# Editing a nanobody against a nucleoside triphosphate pyrophosphatase

An arginine sits beside an aspartate in a short target loop, placing opposite charges at a site otherwise built largely from strands. The target is a nucleoside triphosphate pyrophosphatase from unclassified Candidatus Dependentiae, possibly just one domain of it, and the binder is a nanobody (VHH). All structures and binding outcomes here are computed predictions, not measurements.

Target sequence: MENILYLGSKSQARRQLLKDAQIKFVLVGQDADESLCDLCETLCETVSKIALYKMEHVVLPDGHHEGEICFVLTADTLTQNRDGSLSGKPTDRAHAISMIKSARAGAVVGTAFCLDKKIFRAGKWTLERRIEKYVDASYELDIQDEWIDIYLEKSFGSVASGAVAIEGYGEQFLKTINGSHSAIVGLPMFELRVAMQEFGFFKF

Starting nanobody: QVQLVESGGGLVQPGRSLRLSCAASGYTISKAFLAWYRQAPGKQRELVASISGTGITFYADSVKGRFTISRDNGKNTVYLQMNSLKPEDTAVYYCNVAGKKYWGQGTQVTVSS

Numbering runs sequentially along each chain, rather than following an antibody scheme. Every edit is to the nanobody, and each design is compared with the parent sequence, meaning the best one so far.

## S50W and F58Q

Problem: What happens when CDR2 gains a tryptophan through S50W and loses a ring through F58Q?

Solution: The design ranks worse. In the parent sequence, S50 hydrogen-bonds to the backbone of target R82, while F58 rests against that arginine. The edited nanobody cannot be placed reliably. Tryptophan may crowd the loop and glutamine may cover it poorly, but the effects cannot be separated.

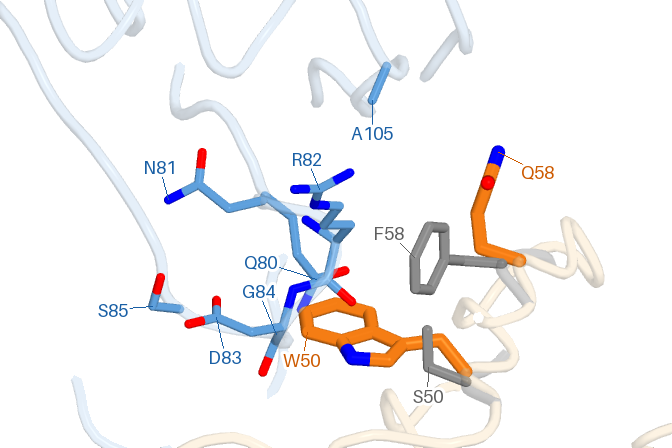
S50W and F58Q are laid onto the parent pose near target Q80 to S85, with old side chains gray, new ones orange and target residues blue. Here and below, any dashes link polar atoms that lie close in one sampled model; the discussion ignores those that don't recur across predictions.

## G99D

Problem: How does an acidic side chain, G99D, fare in CDR3?

Solution: It is predicted to destabilize the complex. G99 only brushes target D83 and G84, and with aspartate the binding mode becomes uncertain. Repulsion from the similarly charged D83 is a plausible cause.

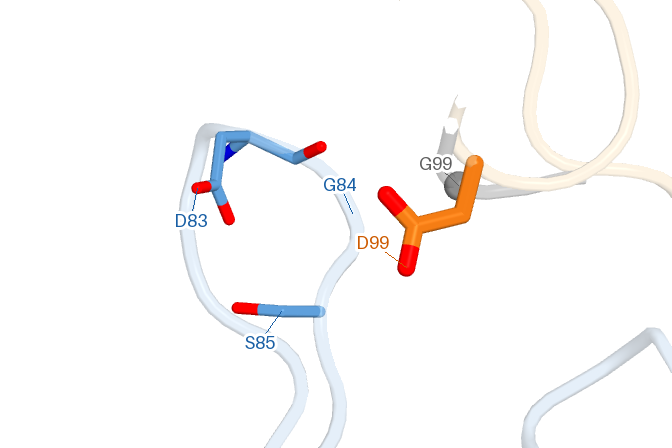
G99D is shown with target D83, G84 and S85.

## S52A

Problem: What follows from removing a CDR2 hydroxyl with S52A?

Solution: The predicted effect is negative, and no dependable placement emerges. S52 makes only glancing contact with target Q80 and V108, so the contacts do not explain the loss.

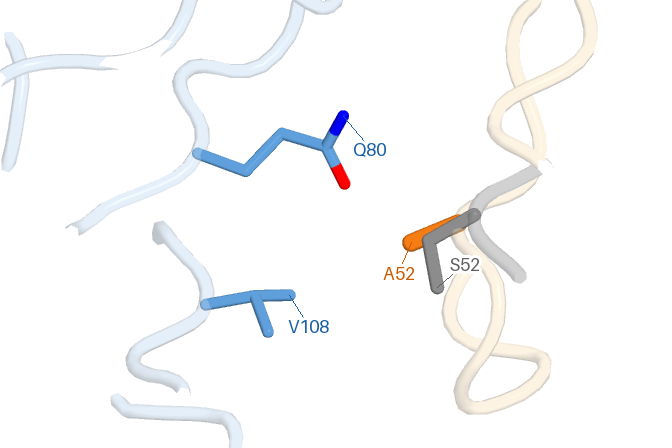
S52A is shown with target Q80 and V108.

## Y27Q and F58S

Problem: What if polar residues replace two aromatics, through Y27Q in CDR1 and F58S in CDR2?

Solution: This design is expected to be a weaker binder, and its orientation is unresolved. Y27 merely grazes target E41 and T42, whereas F58 lies against target R82. Serine probably offers the arginine too little surface, though either edit could be responsible.

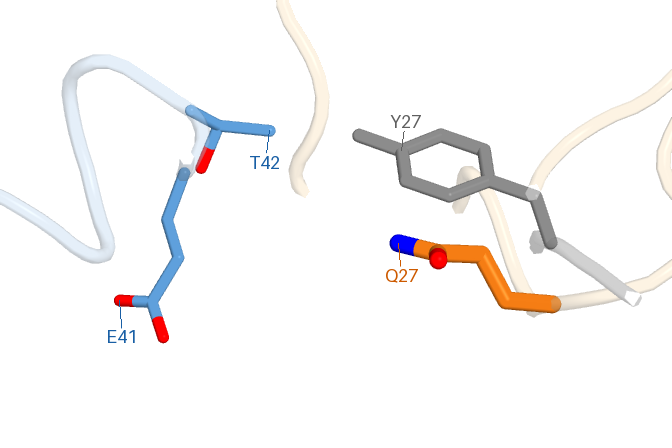
Y27Q is shown with target E41 and T42.

## F33Q and S52A

Problem: How does F33Q in CDR1 combine with S52A?

Solution: The pair ranks worse, with no trustworthy model of the complex. F33 covers target Q80, R82, D83 and G84, a stretch that flexible glutamine may fit less well. However, S52A is unfavorable alone, so the cost of F33Q is unknown.

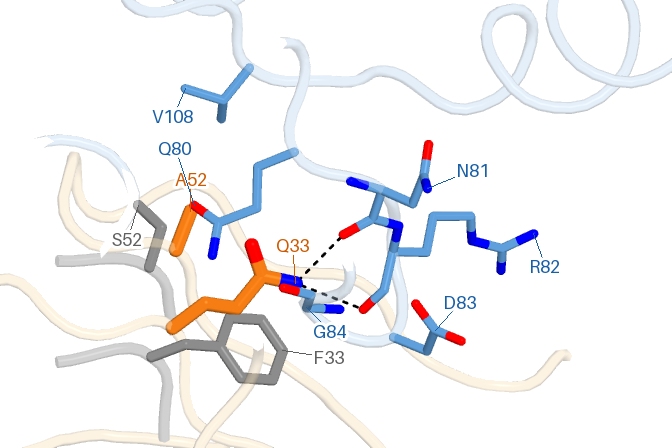
F33Q and S52A are shown with target Q80 to G84 and V108.

## T54G

Problem: What does removing a CDR2 side chain with T54G do?

Solution: The edit is predicted to destabilize the complex. T54 leans on target D136, and the glycine version finds no settled position. Glycine has no side chain to meet the aspartate and may also loosen the loop.

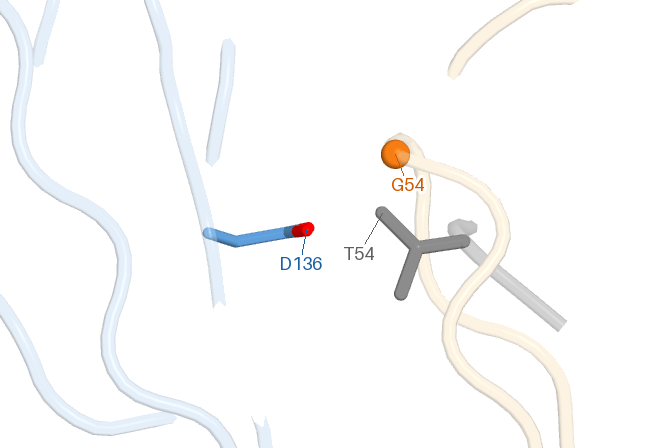
T54G is shown with target D136.

## F58H

Problem: How does a different ring, F58H, compare in CDR2?

Solution: Its predicted effect is negative, leaving the docking uncertain. F58 contacts target R82, and arginine often favors a broad aromatic face. The smaller, more polar histidine is probably a poorer partner.

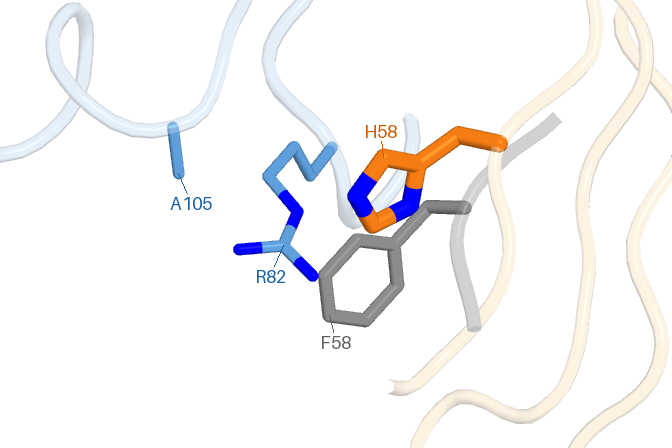
F58H is shown with target R82 and A105.

## Y27D and S52D

Problem: What comes of adding aspartates to CDR1 and CDR2 with Y27D and S52D?

Solution: A weaker binder is expected, and no clear arrangement appears. Y27 lightly touches target E41 and T42, as S52 does target Q80 and V108. Aspartate might repel E41 or sit poorly beside the nonpolar V108, but neither edit is isolated.

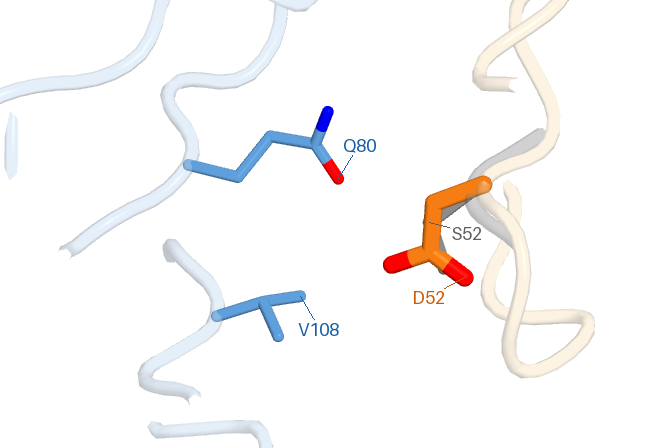
S52D is laid onto the parent pose beside target Q80 and V108.

## F33P and F58Y

Problem: What results from F33P in CDR1 together with F58Y in CDR2?

Solution: The design ranks worse and cannot be positioned with confidence. Both phenylalanines contact target R82 in the parent sequence. Proline removes one ring and constrains the backbone, which may matter more than tyrosine's added hydroxyl.

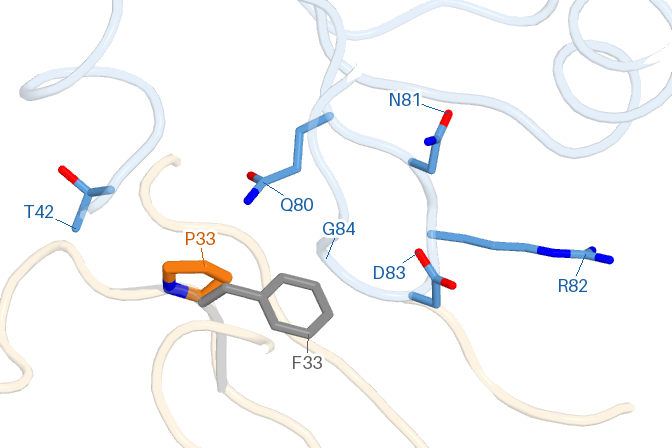
F33P is laid onto the parent pose near target Q80 to G84.

## K31G and T54G

Problem: How do two glycines, K31G in CDR1 and T54G in CDR2, affect the design?

Solution: Together they are predicted to destabilize the complex, whose geometry becomes doubtful. K31 only skims target T42, while T54 meets target D136. Since T54G is unfavorable alone, little can be concluded about K31.

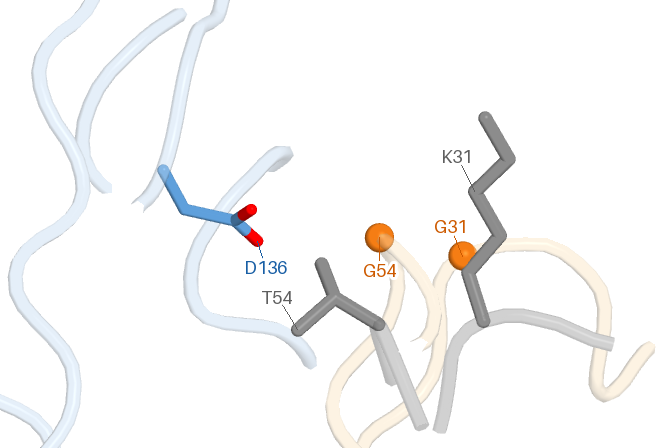
T54G, from the design that also carries K31G, is shown with target D136.

## Y27V and F58Y

Problem: What happens when F58Y is paired with Y27V in CDR1?

Solution: The predicted effect is negative, with no reliable fit. Valine shortens a side chain at the fringe of target E41 and T42, and tyrosine adds a hydroxyl to the ring beside target R82. Both designs containing F58Y rank worse, but it is never tested alone.

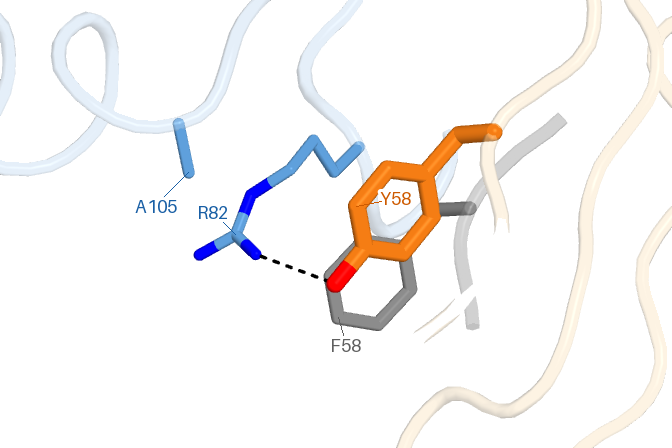
F58Y is shown with target R82 and A105.

## G99S

Problem: How does a small polar side chain, G99S, fare in CDR3?

Solution: It is predicted to stabilize the complex. Where glycine scarcely reaches the loop, S99 hydrogen-bonds to the backbone of target D83, G84 and S85 and nestles against G84. A neutral hydroxyl seems to suit this turn, engaging it without aspartate's charge.

Elsewhere, Y27 gains a hydrogen bond to target E41, T54 gains one to target D136, and F58 reaches target G106. This design becomes the parent sequence.

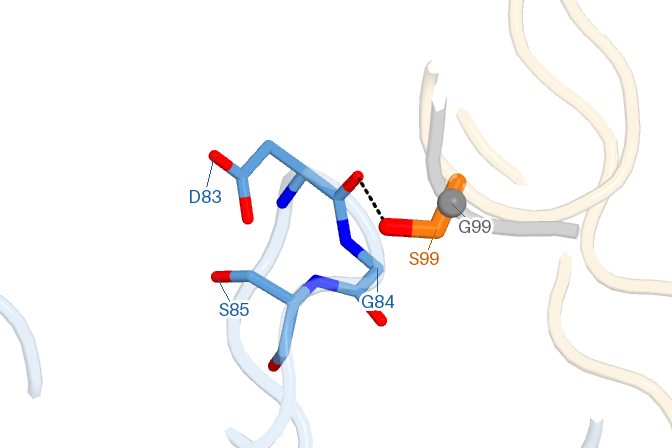
G99S is shown with target D83, G84 and S85.

## I56T and S99G

Problem: What is the effect of I56T in CDR2 combined with S99G in CDR3?

Solution: The design ranks far worse and has no convincing placement. S99G removes the hydroxyl that bonds to the target loop, undoing the previous gain. Threonine also shortens the side chain lying against target V108 and S138, although the reversal alone could explain much of the drop.

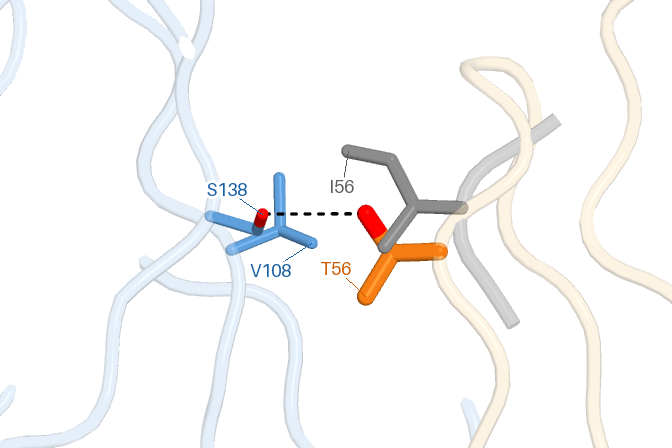
I56T is shown with target V108 and S138.

## S50A and Y59S

Problem: What do the smaller side chains of S50A and Y59S do in CDR2?

Solution: This is expected to be a much weaker binder, with an uncertain orientation. Alanine cannot make the S50 side-chain hydrogen bond to the backbone of target R82. Y59 bonds to R82 through its own backbone, which serine retains, so any harm from that edit may be indirect. Their shares remain unknown.

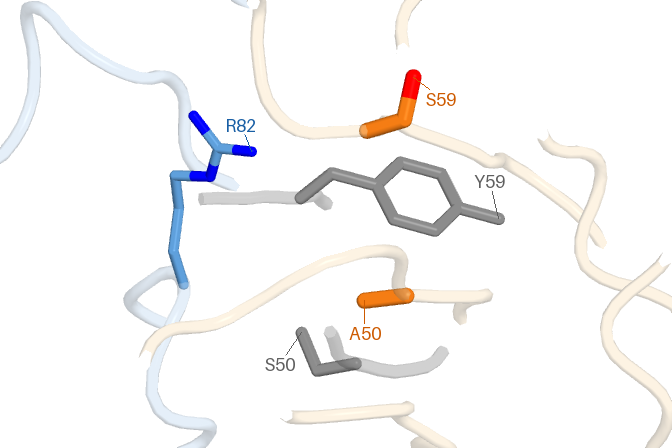
S50A and Y59S are shown with target R82.

## F58W and S99T

Problem: What do the larger side chains of F58W in CDR2 and S99T in CDR3 do?

Solution: The predicted effect is positive. F58 contacts target R82 and G106 to V108, while W58 shifts to R82, A105 and G106. Its broader ring may cover the arginine better. T99 still touches target G84 and bonds to its backbone, but loses serine's bonds to D83 and S85. The gain belongs to the pair, and both edits enter the parent sequence.

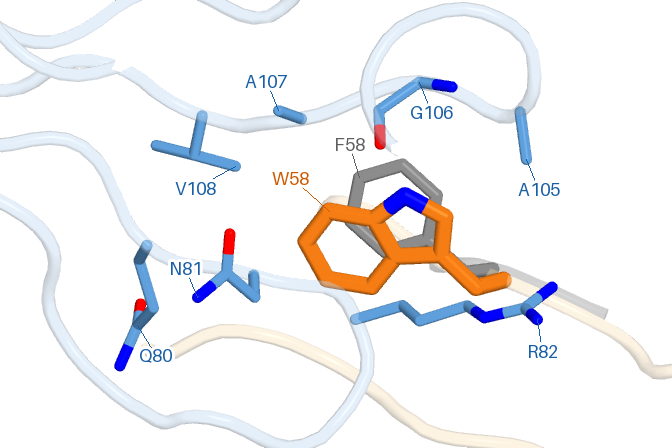
F58W is shown with target Q80 to R82 and A105 to V108.

## T54H and I56K

Problem: How does CDR2 respond to T54H and I56K together?

Solution: The design is expected to be a much stronger binder. T54 engages only target D136. H54 keeps a hydrogen bond there, adds bonds to the side chain and backbone of target S138, and lies across target V108 and D136 to S138. K56 preserves isoleucine's contact with V108 and S138 while forming a salt bridge with target E140. Nanobody Y102 also gains a hydrogen bond to target E41.

Longer side chains with polar ends appear to suit this acidic strand, though neither edit can be credited alone. Both are carried forward.

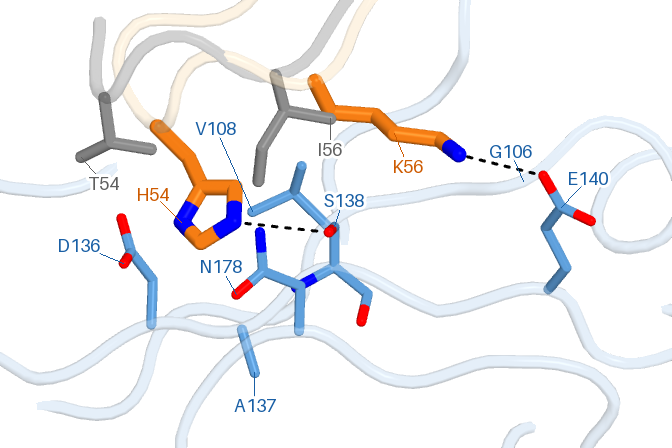
T54H and I56K are shown with target V108, D136 to S138 and E140.

## T99S

Problem: What does removing a methyl group with T99S do in this background?

Solution: The design ranks about the same. Serine trades threonine's hydrogen bond to the target G84 backbone for bonds to the backbone of D83 and S85, still resting on G84. Y102 also settles against target E41. Either hydroxyl seems adequate, hinting that W58 supplies the earlier paired gain. The parent sequence keeps T99.

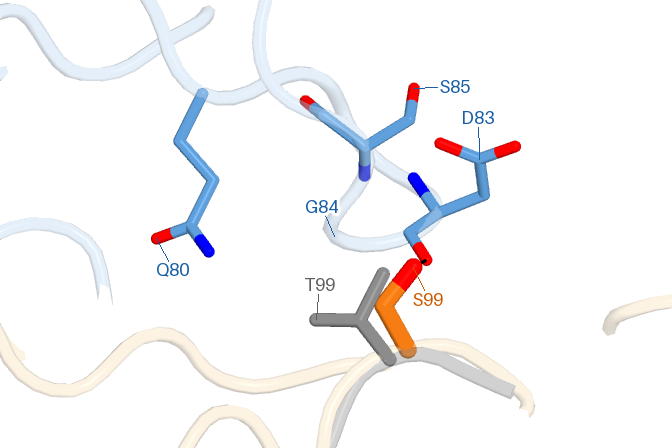
T99S is shown with target Q80 and D83 to S85.

## A98N

Problem: What does an amide, A98N, bring to CDR3?

Solution: The predicted effect is neutral. A98 hardly meets target E41, whereas N98 presses against it and hydrogen-bonds to its side chain and backbone. T99 also gains contact with target S85. The added contacts may count for little because E41 already has partners. The parent sequence keeps A98.

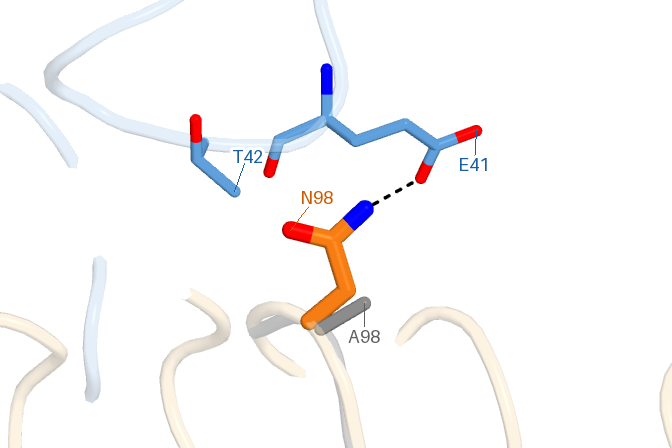
A98N is shown with target E41 and T42.

## The best design

The best design carries T54H, I56K, F58W and G99T. It ranks far better than the starting nanobody, and its interface is predicted with confidence.

Final nanobody: QVQLVESGGGLVQPGRSLRLSCAASGYTISKAFLAWYRQAPGKQRELVASISGHGKTWYADSVKGRFTISRDNGKNTVYLQMNSLKPEDTAVYYCNVATKKYWGQGTQVTVSS

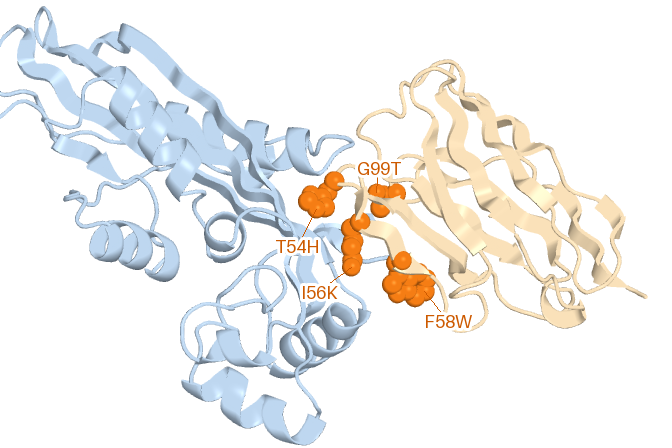
The final complex shows the target in pale blue, the nanobody in pale orange and the side chains that differ from the start as orange spheres.

## What this target wants from a binder

Around the target loop from R82 to S85, the predictions favor broad aromatic faces and small hydroxyls. Nanobody F33 and W58 both meet R82, joined by framework L47, while S50 and a serine or threonine at 99 bond to the loop's backbone. K100 pairs with target D83.

Along the target strand from D136 to E140, they favor the combination of a hydrogen-bonding histidine at 54 and a long, positive lysine at 56. Target E41 is already served by nanobody Y27, K101 and Y102, and another polar partner brings no predicted gain.

The predictions disfavor aspartate or glycine at 99, glycine at 54, alanine at 52 and histidine at 58. Replacing F33, S50 or Y27, or putting glutamine, serine or tyrosine at 58, also looks risky, although that evidence comes only from paired edits.